A methionine on a helical face of the target, an Spx/MgsR family transcriptional regulator from Bacillota, offers its flexible, nonpolar side chain to the nanobody examined here. All structures and judgments of binding below are computed, and none has been measured.

Target sequence: MALLFIEYPKCSTCQKAKRWLDSRAIAYEDRHIVEENPTEEELTAWIQKSGMPIKKFWNTSGQLYRQMELSRKLPEMSLEDQIKLLSTNGMLCKRPILVGEDFVLTGFREKEWEERISR

Starting nanobody: EVQLVESGGGLVQPGGSLRLSCAASGFTFRSYIMGWFRQAPGQEREFVAWIAEGSSIIYYSDSAKGRFTISRDNAKNTVYLQMNSLKPEDTGVYFCAKLGRSSDDSDDGLSWGQGTQVTVSS

Predicted structure:
Amino acid sequence: MALLFIEYPKCSTCQKAKRWLDSRAIAYEDRHIVEENPTEEELTAWIQKSGMPIKKFWNTSGQLYRQMELSRKLPEMSLEDQIKLLSTNGMLCKRPILVGEDFVLTGFREKEWEERISR
Amino acid sequence: EVQLVESGGGLVQPGGSLRLSCAASGFTFRSYIMGWFRQAPGQEREFVAWIAEGSSIIYYSDSAKGRFTISRDNAKNTVYLQMNSLKPEDTGVYFCAKLGRSSDDSDDGLSWGQGTQVTVSS
Repeated sequence: MALLFIEYPKCSTCQKAKRWLDSRAIAYEDRHIVEENPTEEELTAWIQKSGMPIKKFWNTSGQLYRQMELSRKLPEMSLEDQIKLLSTNGMLCKRPILVGEDFVLTGFREKEWEERISR
Repeated sequence: EVQLVESGGGLVQPGGSLRLSCAASGFTFRSYIMGWFRQAPGQEREFVAWIAEGSSIIYYSDSAKGRFTISRDNAKNTVYLQMNSLKPEDTGVYFCAKLGRSSDDSDDGLSWGQGTQVTVSS
């Protein structure tokens, strides 16, 4: 079973998550969130698989998020339009994203990751 | 190298119209969100509008809604701002922006043009 780890190498949270995975010898495919950003099809499937609201996929603390005034605009946008916008630029996406066979996680929370991977 | 060159500004009476253009080069234009910002004297730059890839997702500031129209021509690497029903408070320097990270930039953020002056005065 292969895990897909989508991350921004300069992000300290992503670095922590990567060290956590490596320290446990967990196998994963490493993918750069900006150079190989999530597609509309991927985001659609990942949001559905995760069971999380789309808000969890937005990088709400990001500079681009603030400059585009997305906190004001996203409530006016349909889910379909939000997914399309998310797929245009990887810096809009929450990172890291961990995609497993039956789960998707965004951001790194050690307890949450430990529970899902140890299953 | 990223280059953004704005044009089309000028002096216009209240109620008038202007069409701004921004010629872009040095990056894969169609892959980026493009925007317009403006700066009045003594104020910070403020958001006016942005347009995502493919021209299907467009957003305006409250001050621009209903009066301004952003559009893009990916074949010509150009973004436009049609400004109608202009008011004195629309006076300022209008900047074209490439939103998001640039391959020519070490920082996450916007790339800006030099701006074009819009003056709305009776």

Numbering is sequential along each chain and follows no antibody scheme. Target Met68 initially meets nanobody Ile33 (CDR1), Trp50 (CDR2) and Leu99 (CDR3). Each candidate is built from and compared with the reference, the best design so far. Mutated residues always belong to the nanobody, and their contact partners to the target.

The first candidate combines Trp50Val with Asp108Tyr. Trp50 hydrogen-bonds to the Met68 backbone and lies against Met68, Leu70 and Leu85, while Asp108 in CDR3 grazes Gln63. The candidate is a poorer predicted binder and cannot be placed reliably on the target. Valine lacks the indole's surface and hydrogen-bond donor, a plausible cause, although Asp108Tyr may contribute.

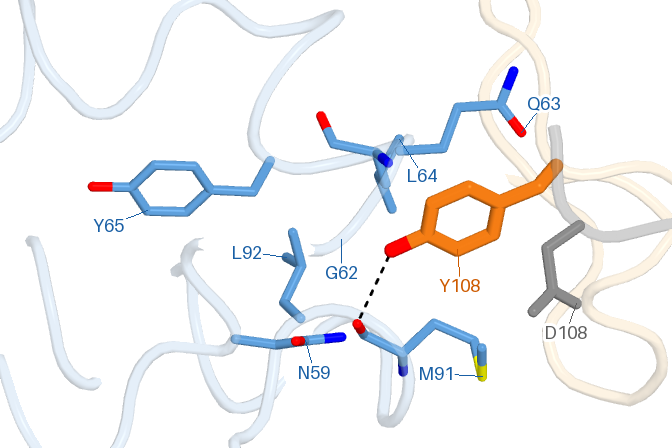
Asp108Tyr near Gln63 and Leu64, with the old side chain gray, the new one orange and target residues blue. Each close-up shows one of several predicted models, with close polar atoms joined by dashes; the text follows the consensus of the predictions, so the two can differ.

Ile33Gln, Gly100Met and Leu110Tyr come next. Ile33 rests on Met68 and Thr88; in CDR3, Gly100 skims Leu64 and Asn89, and Leu110 skims Gln67. Binding is predicted to be weaker, with no dependable arrangement of the complex. A polar amide may be ill suited beside Met68, but its effect is not isolated.

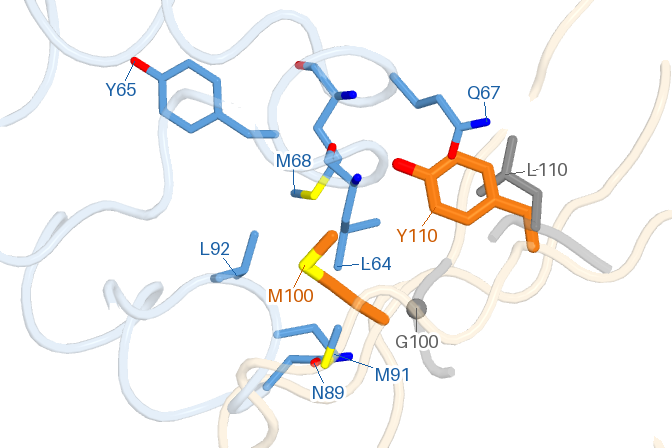
Leu110Tyr and Gly100Met overlaid on the reference pose, near target Leu64, Gln67 and Asn89.

Trp50Phe, Tyr59Glu and Leu99Trp alter the indole beside Met68, a CDR2 tyrosine against Lys73 and Met77, and the leucine against Leu64 and Met68. Together they are predicted to destabilize the complex, and the new contacts are uncertain. Phenylalanine is aromatic but cannot donate the indole's hydrogen bond, one of several possible costs.

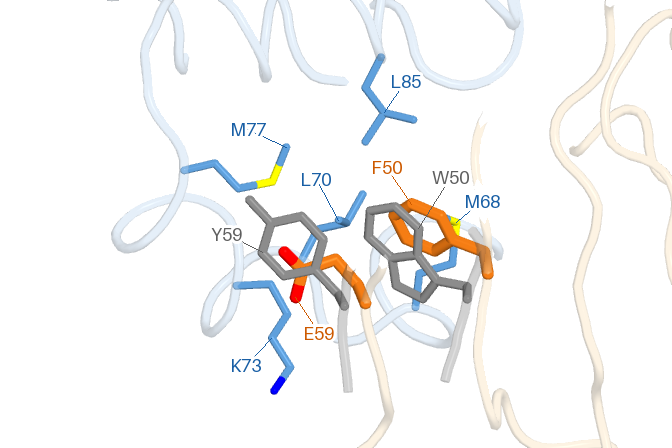
Trp50Phe and Tyr59Glu with target Met68, Leu70, Lys73 and Met77.

Another candidate carries Ile33Trp beside Met68 and Thr88, Tyr59Leu beside Lys73 and Met77, and Gly100Trp at the edge of Leu64 and Asn89. It is predicted to bind more weakly. No trustworthy placement emerges, perhaps because two added indoles crowd the interface.

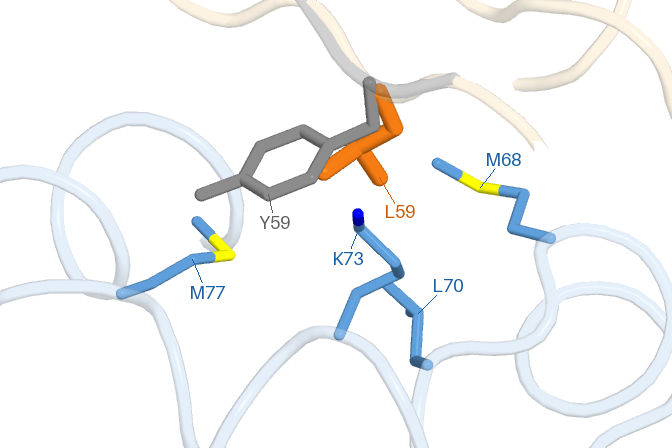
Tyr59Leu overlaid on the reference pose, near target Lys73 and Met77.

Ile33Thr changes the same contact with Met68 and Thr88, while Leu110Phe replaces the leucine that just reaches Gln67. The result is a poorer predicted binder of uncertain orientation. Threonine keeps isoleucine's branching, but its hydroxyl and smaller nonpolar surface may suit methionine less.

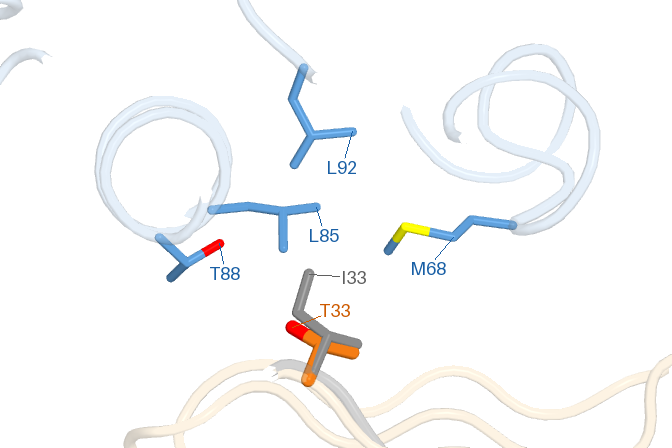
Ile33Thr overlaid on the reference pose, near target Met68 and Thr88.

Ile33Glu and Leu110Val vary those two positions again, by Met68 and Gln67 respectively. Predicted binding weakens, and the interface is unresolved. Burying a carboxylate against methionine would be costly, though the shorter side chain at 110 could also matter.

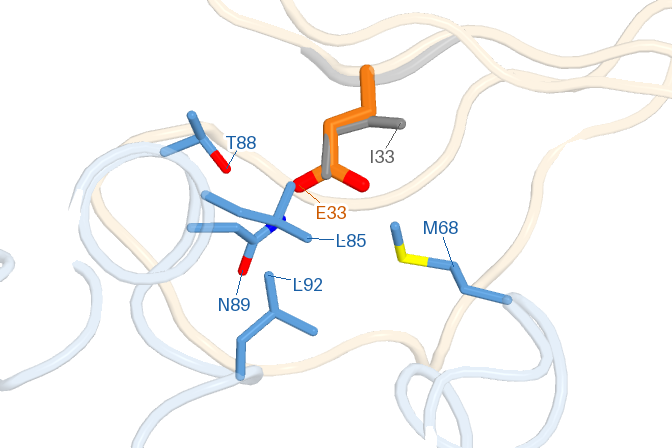
Ile33Glu overlaid on the reference pose, near target Met68, Leu85 and Thr88.

Trp50Val with Tyr59Asp replaces both CDR2 rings that together cover Met68, Leu70, Lys73, Met77 and Leu85. The pair is predicted to destabilize the complex, leaving no reliable pose. Lost packing probably outweighs any attraction between aspartate and target Lys73.

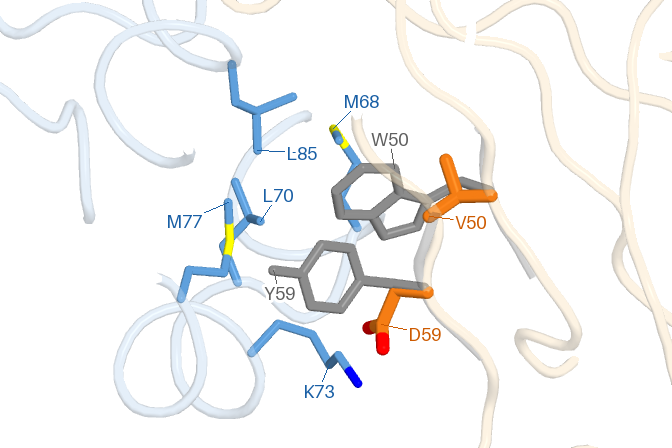
Tyr59Asp and Trp50Val overlaid on the reference pose, near target Met68, Leu70 and Lys73.

Trp50Leu and Tyr59Phe act on that same surface, joined by Gly100Glu near Leu64 and Asn89. This candidate is predicted to bind more weakly, and its contacts cannot be assigned. Hydrophobicity alone may be insufficient at 50, or the lost hydroxyl or added charge may be responsible.

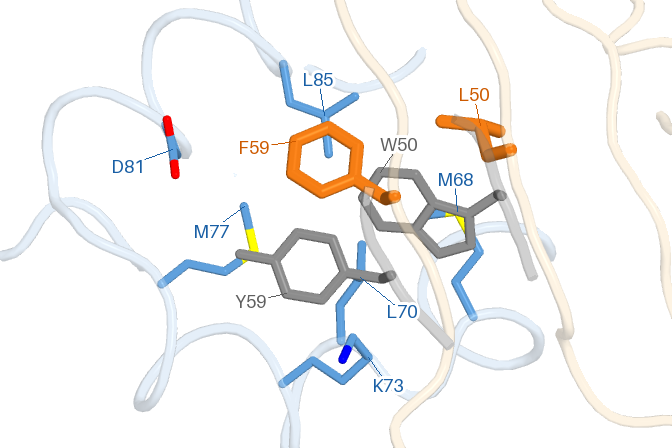
Tyr59Phe and Trp50Leu with target Met68, Lys73 and Leu85.

Arg101Lys alone changes a CDR3 residue that brushes Asn89 and Met91. It gives a poorer predicted binder with no settled pose. The charge is conserved, and such marginal contacts do not explain the result.

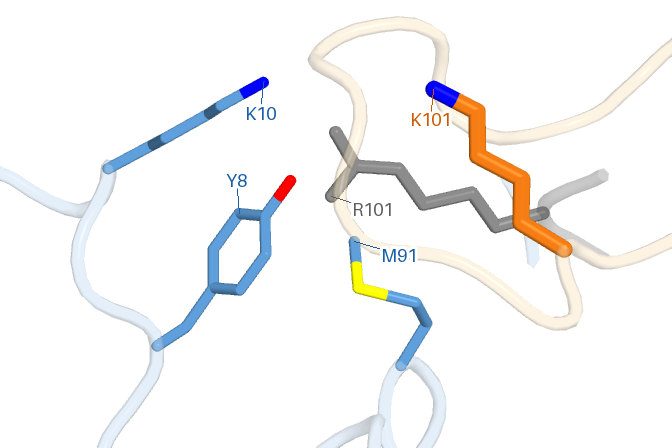
Arg101Lys with target Tyr8, Lys10 and Met91.

Glu53Ile and Ile57Leu, both in CDR2, are then combined with Leu110Phe. Glu53 grazes Thr88, Ile57 lies against Asp81, and Leu110 grazes Gln67. The candidate is predicted to bind more tightly and becomes the reference. Ile53 now rests on Thr88, Leu57 reaches Leu85 as well as Asp81, and Phe110 covers Leu64 and Gln67. Broader nonpolar packing is the likely reason, but no mutation takes sole credit, and Leu110Phe also occurs in a poorer candidate with Ile33Thr.

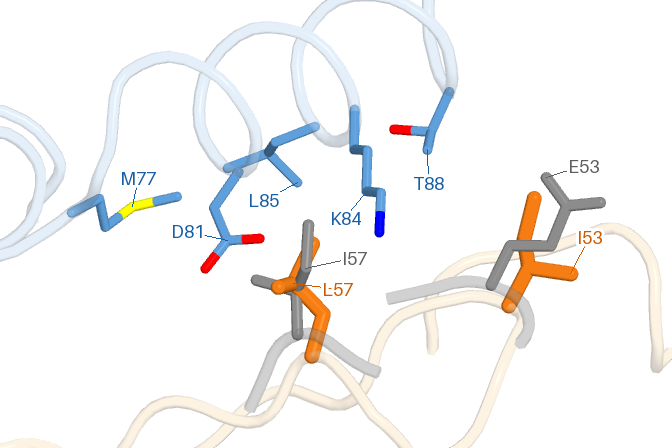
Ile57Leu and Glu53Ile with target Asp81, Leu85 and Thr88.

Leu57Phe enlarges the residue against Asp81 and Leu85, and Ser103Tyr enlarges a CDR3 serine that scarcely meets Glu35. Predicted binding is far weaker, without a credible placement. Rigid rings may be hard to accommodate at either position.

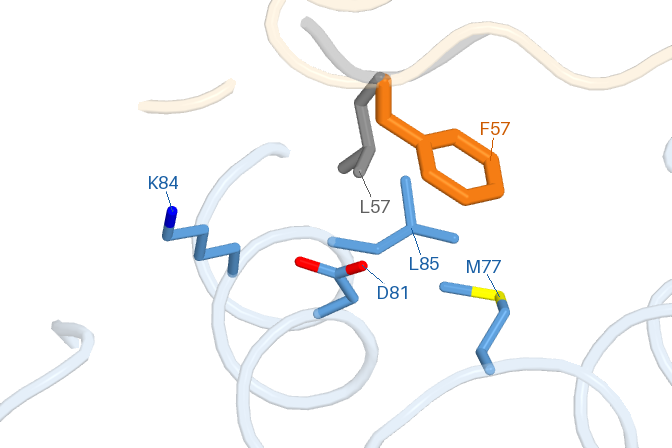
Leu57Phe overlaid on the reference pose, near target Asp81 and Leu85.

Asp107Trp replaces a CDR3 aspartate in marginal contact with Gln63. It is predicted to destabilize the complex. Tryptophan likewise only brushes Gln63, so the mutation appears to give up a charge without gaining packing.

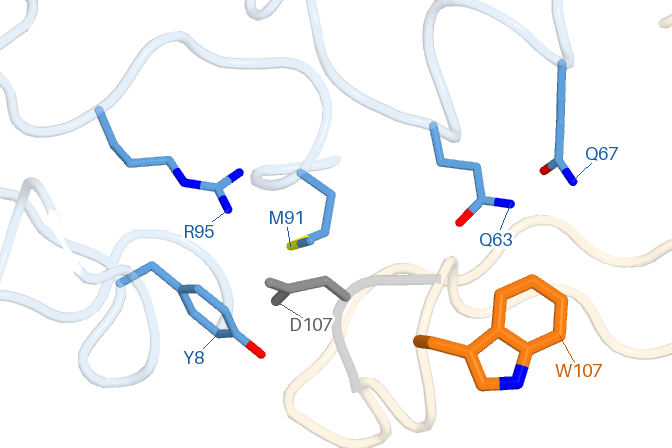
Asp107Trp with target Gln63, Met91 and Arg95.

Ile33Arg, Ser102Thr and Asp107Gly follow. In this reference Ile33 lies against Leu85 and Thr88, while CDR3 residues Ser102 and Asp107 lightly touch Val34 and Gln63, respectively. The candidate is a far poorer predicted binder, with uncertain geometry. A long, charged side chain probably suits position 33 badly, and glycine may also loosen CDR3.

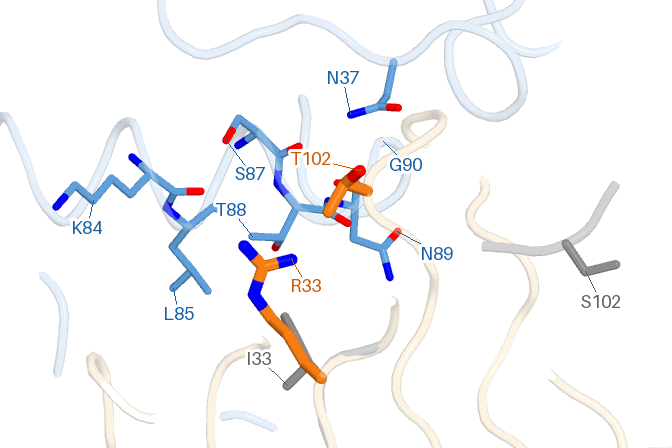
Ser102Thr and Ile33Arg overlaid on the reference pose, near target Asn37, Leu85 and Thr88.

Leu99Phe alone changes the side chain facing Leu64 and Met68. It is predicted to stabilize the complex and is carried forward. Phenylalanine keeps both partners; elsewhere, Leu57 gains contact with Lys84 and Arg101 loses a hydrogen bond to Asn37. The benefit may come from a small resettling of the interface.

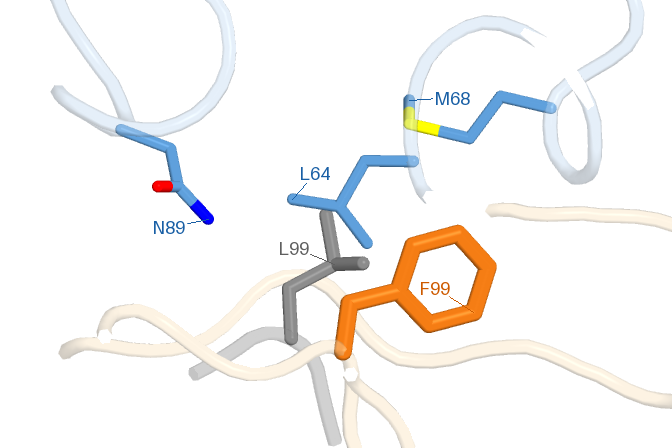
Leu99Phe with target Leu64, Met68 and Asn89.

Phe99Ala removes that ring from Leu64 and Met68, and Arg101Lys replaces an arginine loosely touching Val34, Asn37, Thr88, Asn89 and Met91. Predicted to bind far more tightly, this candidate becomes the reference. Ala99 retains only Leu64, and Lys101 settles against Asn89. Phe110 gains contact with Met68 and a backbone hydrogen bond to Gln67. A smaller residue at 99 may let CDR3 reseat, with Phe110 taking over at Met68. Since phenylalanine outperforms leucine at 99, and Arg101Lys alone is unfavorable in the starting design, both positions appear to depend on context.

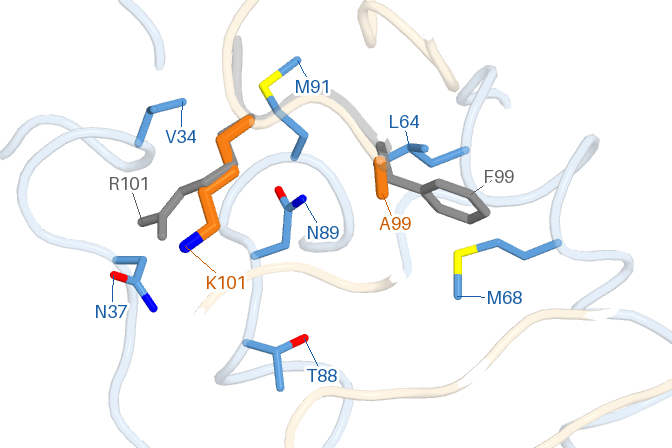
Arg101Lys and Phe99Ala with target Leu64, Met68 and Asn89.

Ile33Val trims one carbon from a side chain now resting on Met68. The candidate is a poorer predicted binder. Valine still meets Met68, but Leu57 loses Lys84, suggesting that isoleucine helps set how the nanobody sits.

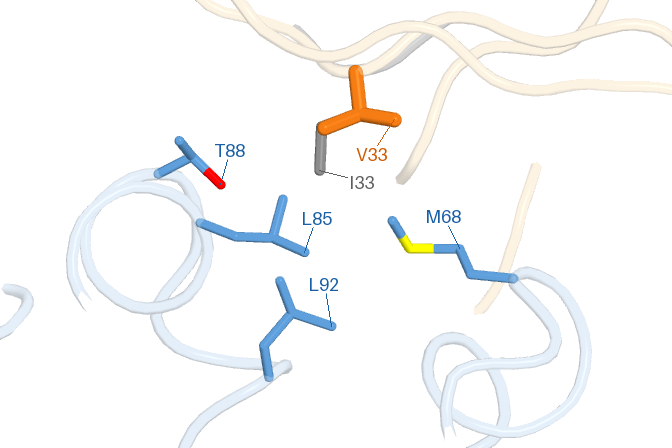
Ile33Val with target Met68, Leu85, Thr88 and Leu92.

Leu57Val shortens a residue spanning Met77, Asp81, Lys84 and Leu85, while Lys101Arg restores arginine beside Asn89. Binding is predicted to weaken. Arg101 keeps the Asn89 contact, whereas Val57 merely grazes Met77. Lost reach at 57 is the likelier cause, although the two mutations are not separated.

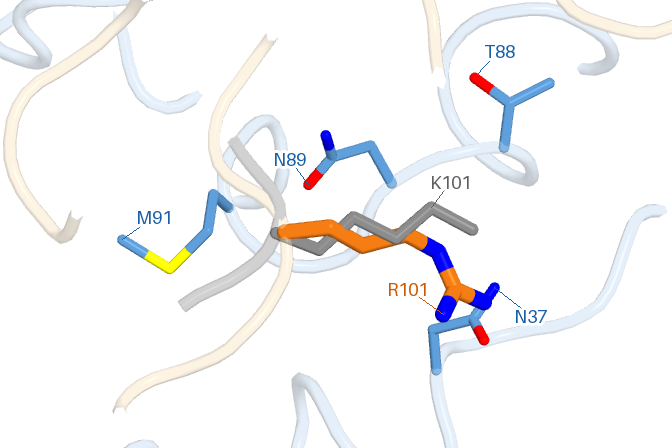
Lys101Arg with target Asn37, Thr88, Asn89 and Met91.

The best design overall carries Glu53Ile, Ile57Leu, Leu99Ala, Arg101Lys and Leu110Phe. It is a far better predicted binder than the start, and its interface is modelled with confidence.

Final nanobody: EVQLVESGGGLVQPGGSLRLSCAASGFTFRSYIMGWFRQAPGQEREFVAWIAIGSSLIYYSDSAKGRFTISRDNAKNTVYLQMNSLKPEDTGVYFCAKAGKSSDDSDDGFSWGQGTQVTVSS

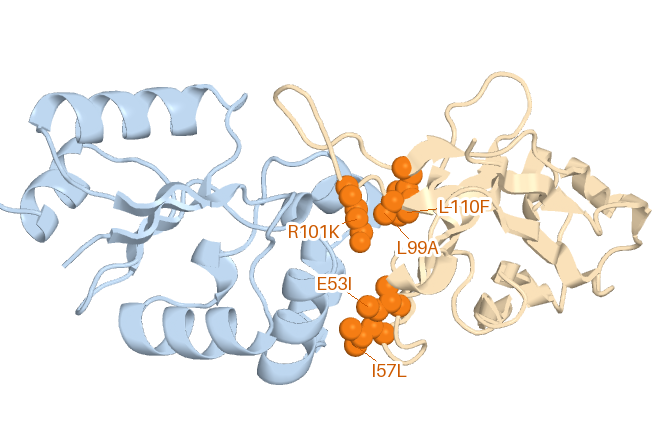
The final complex, with the target pale blue, the nanobody pale orange and side chains that differ from the start as orange spheres.

The predictions favor nonpolar cover around target Met68, supplied by nanobody Ile33, Trp50 and Phe110, with the indole also hydrogen-bonding to the Met68 backbone. In CDR2, the favored combination places isoleucine at 53 against Thr88, leucine at 57 across Met77, Asp81, Lys84 and Leu85, and tyrosine at 59 against Lys73 with a hydrogen bond to Glu69. In CDR3, it pairs alanine at 99 against Leu64 with lysine at 101 against Asn89, keeps Gly100 with its backbone hydrogen bond to Asn89, and retains Asp107, which forms a salt bridge with target Arg95.

The predictions disfavor valine at 33 and tryptophan at 107. On the less direct evidence of combined mutations, they also argue against polar, charged or bulky residues at 33, replacing Trp50, Tyr59 or Gly100, and either a shorter or an aromatic side chain at 57.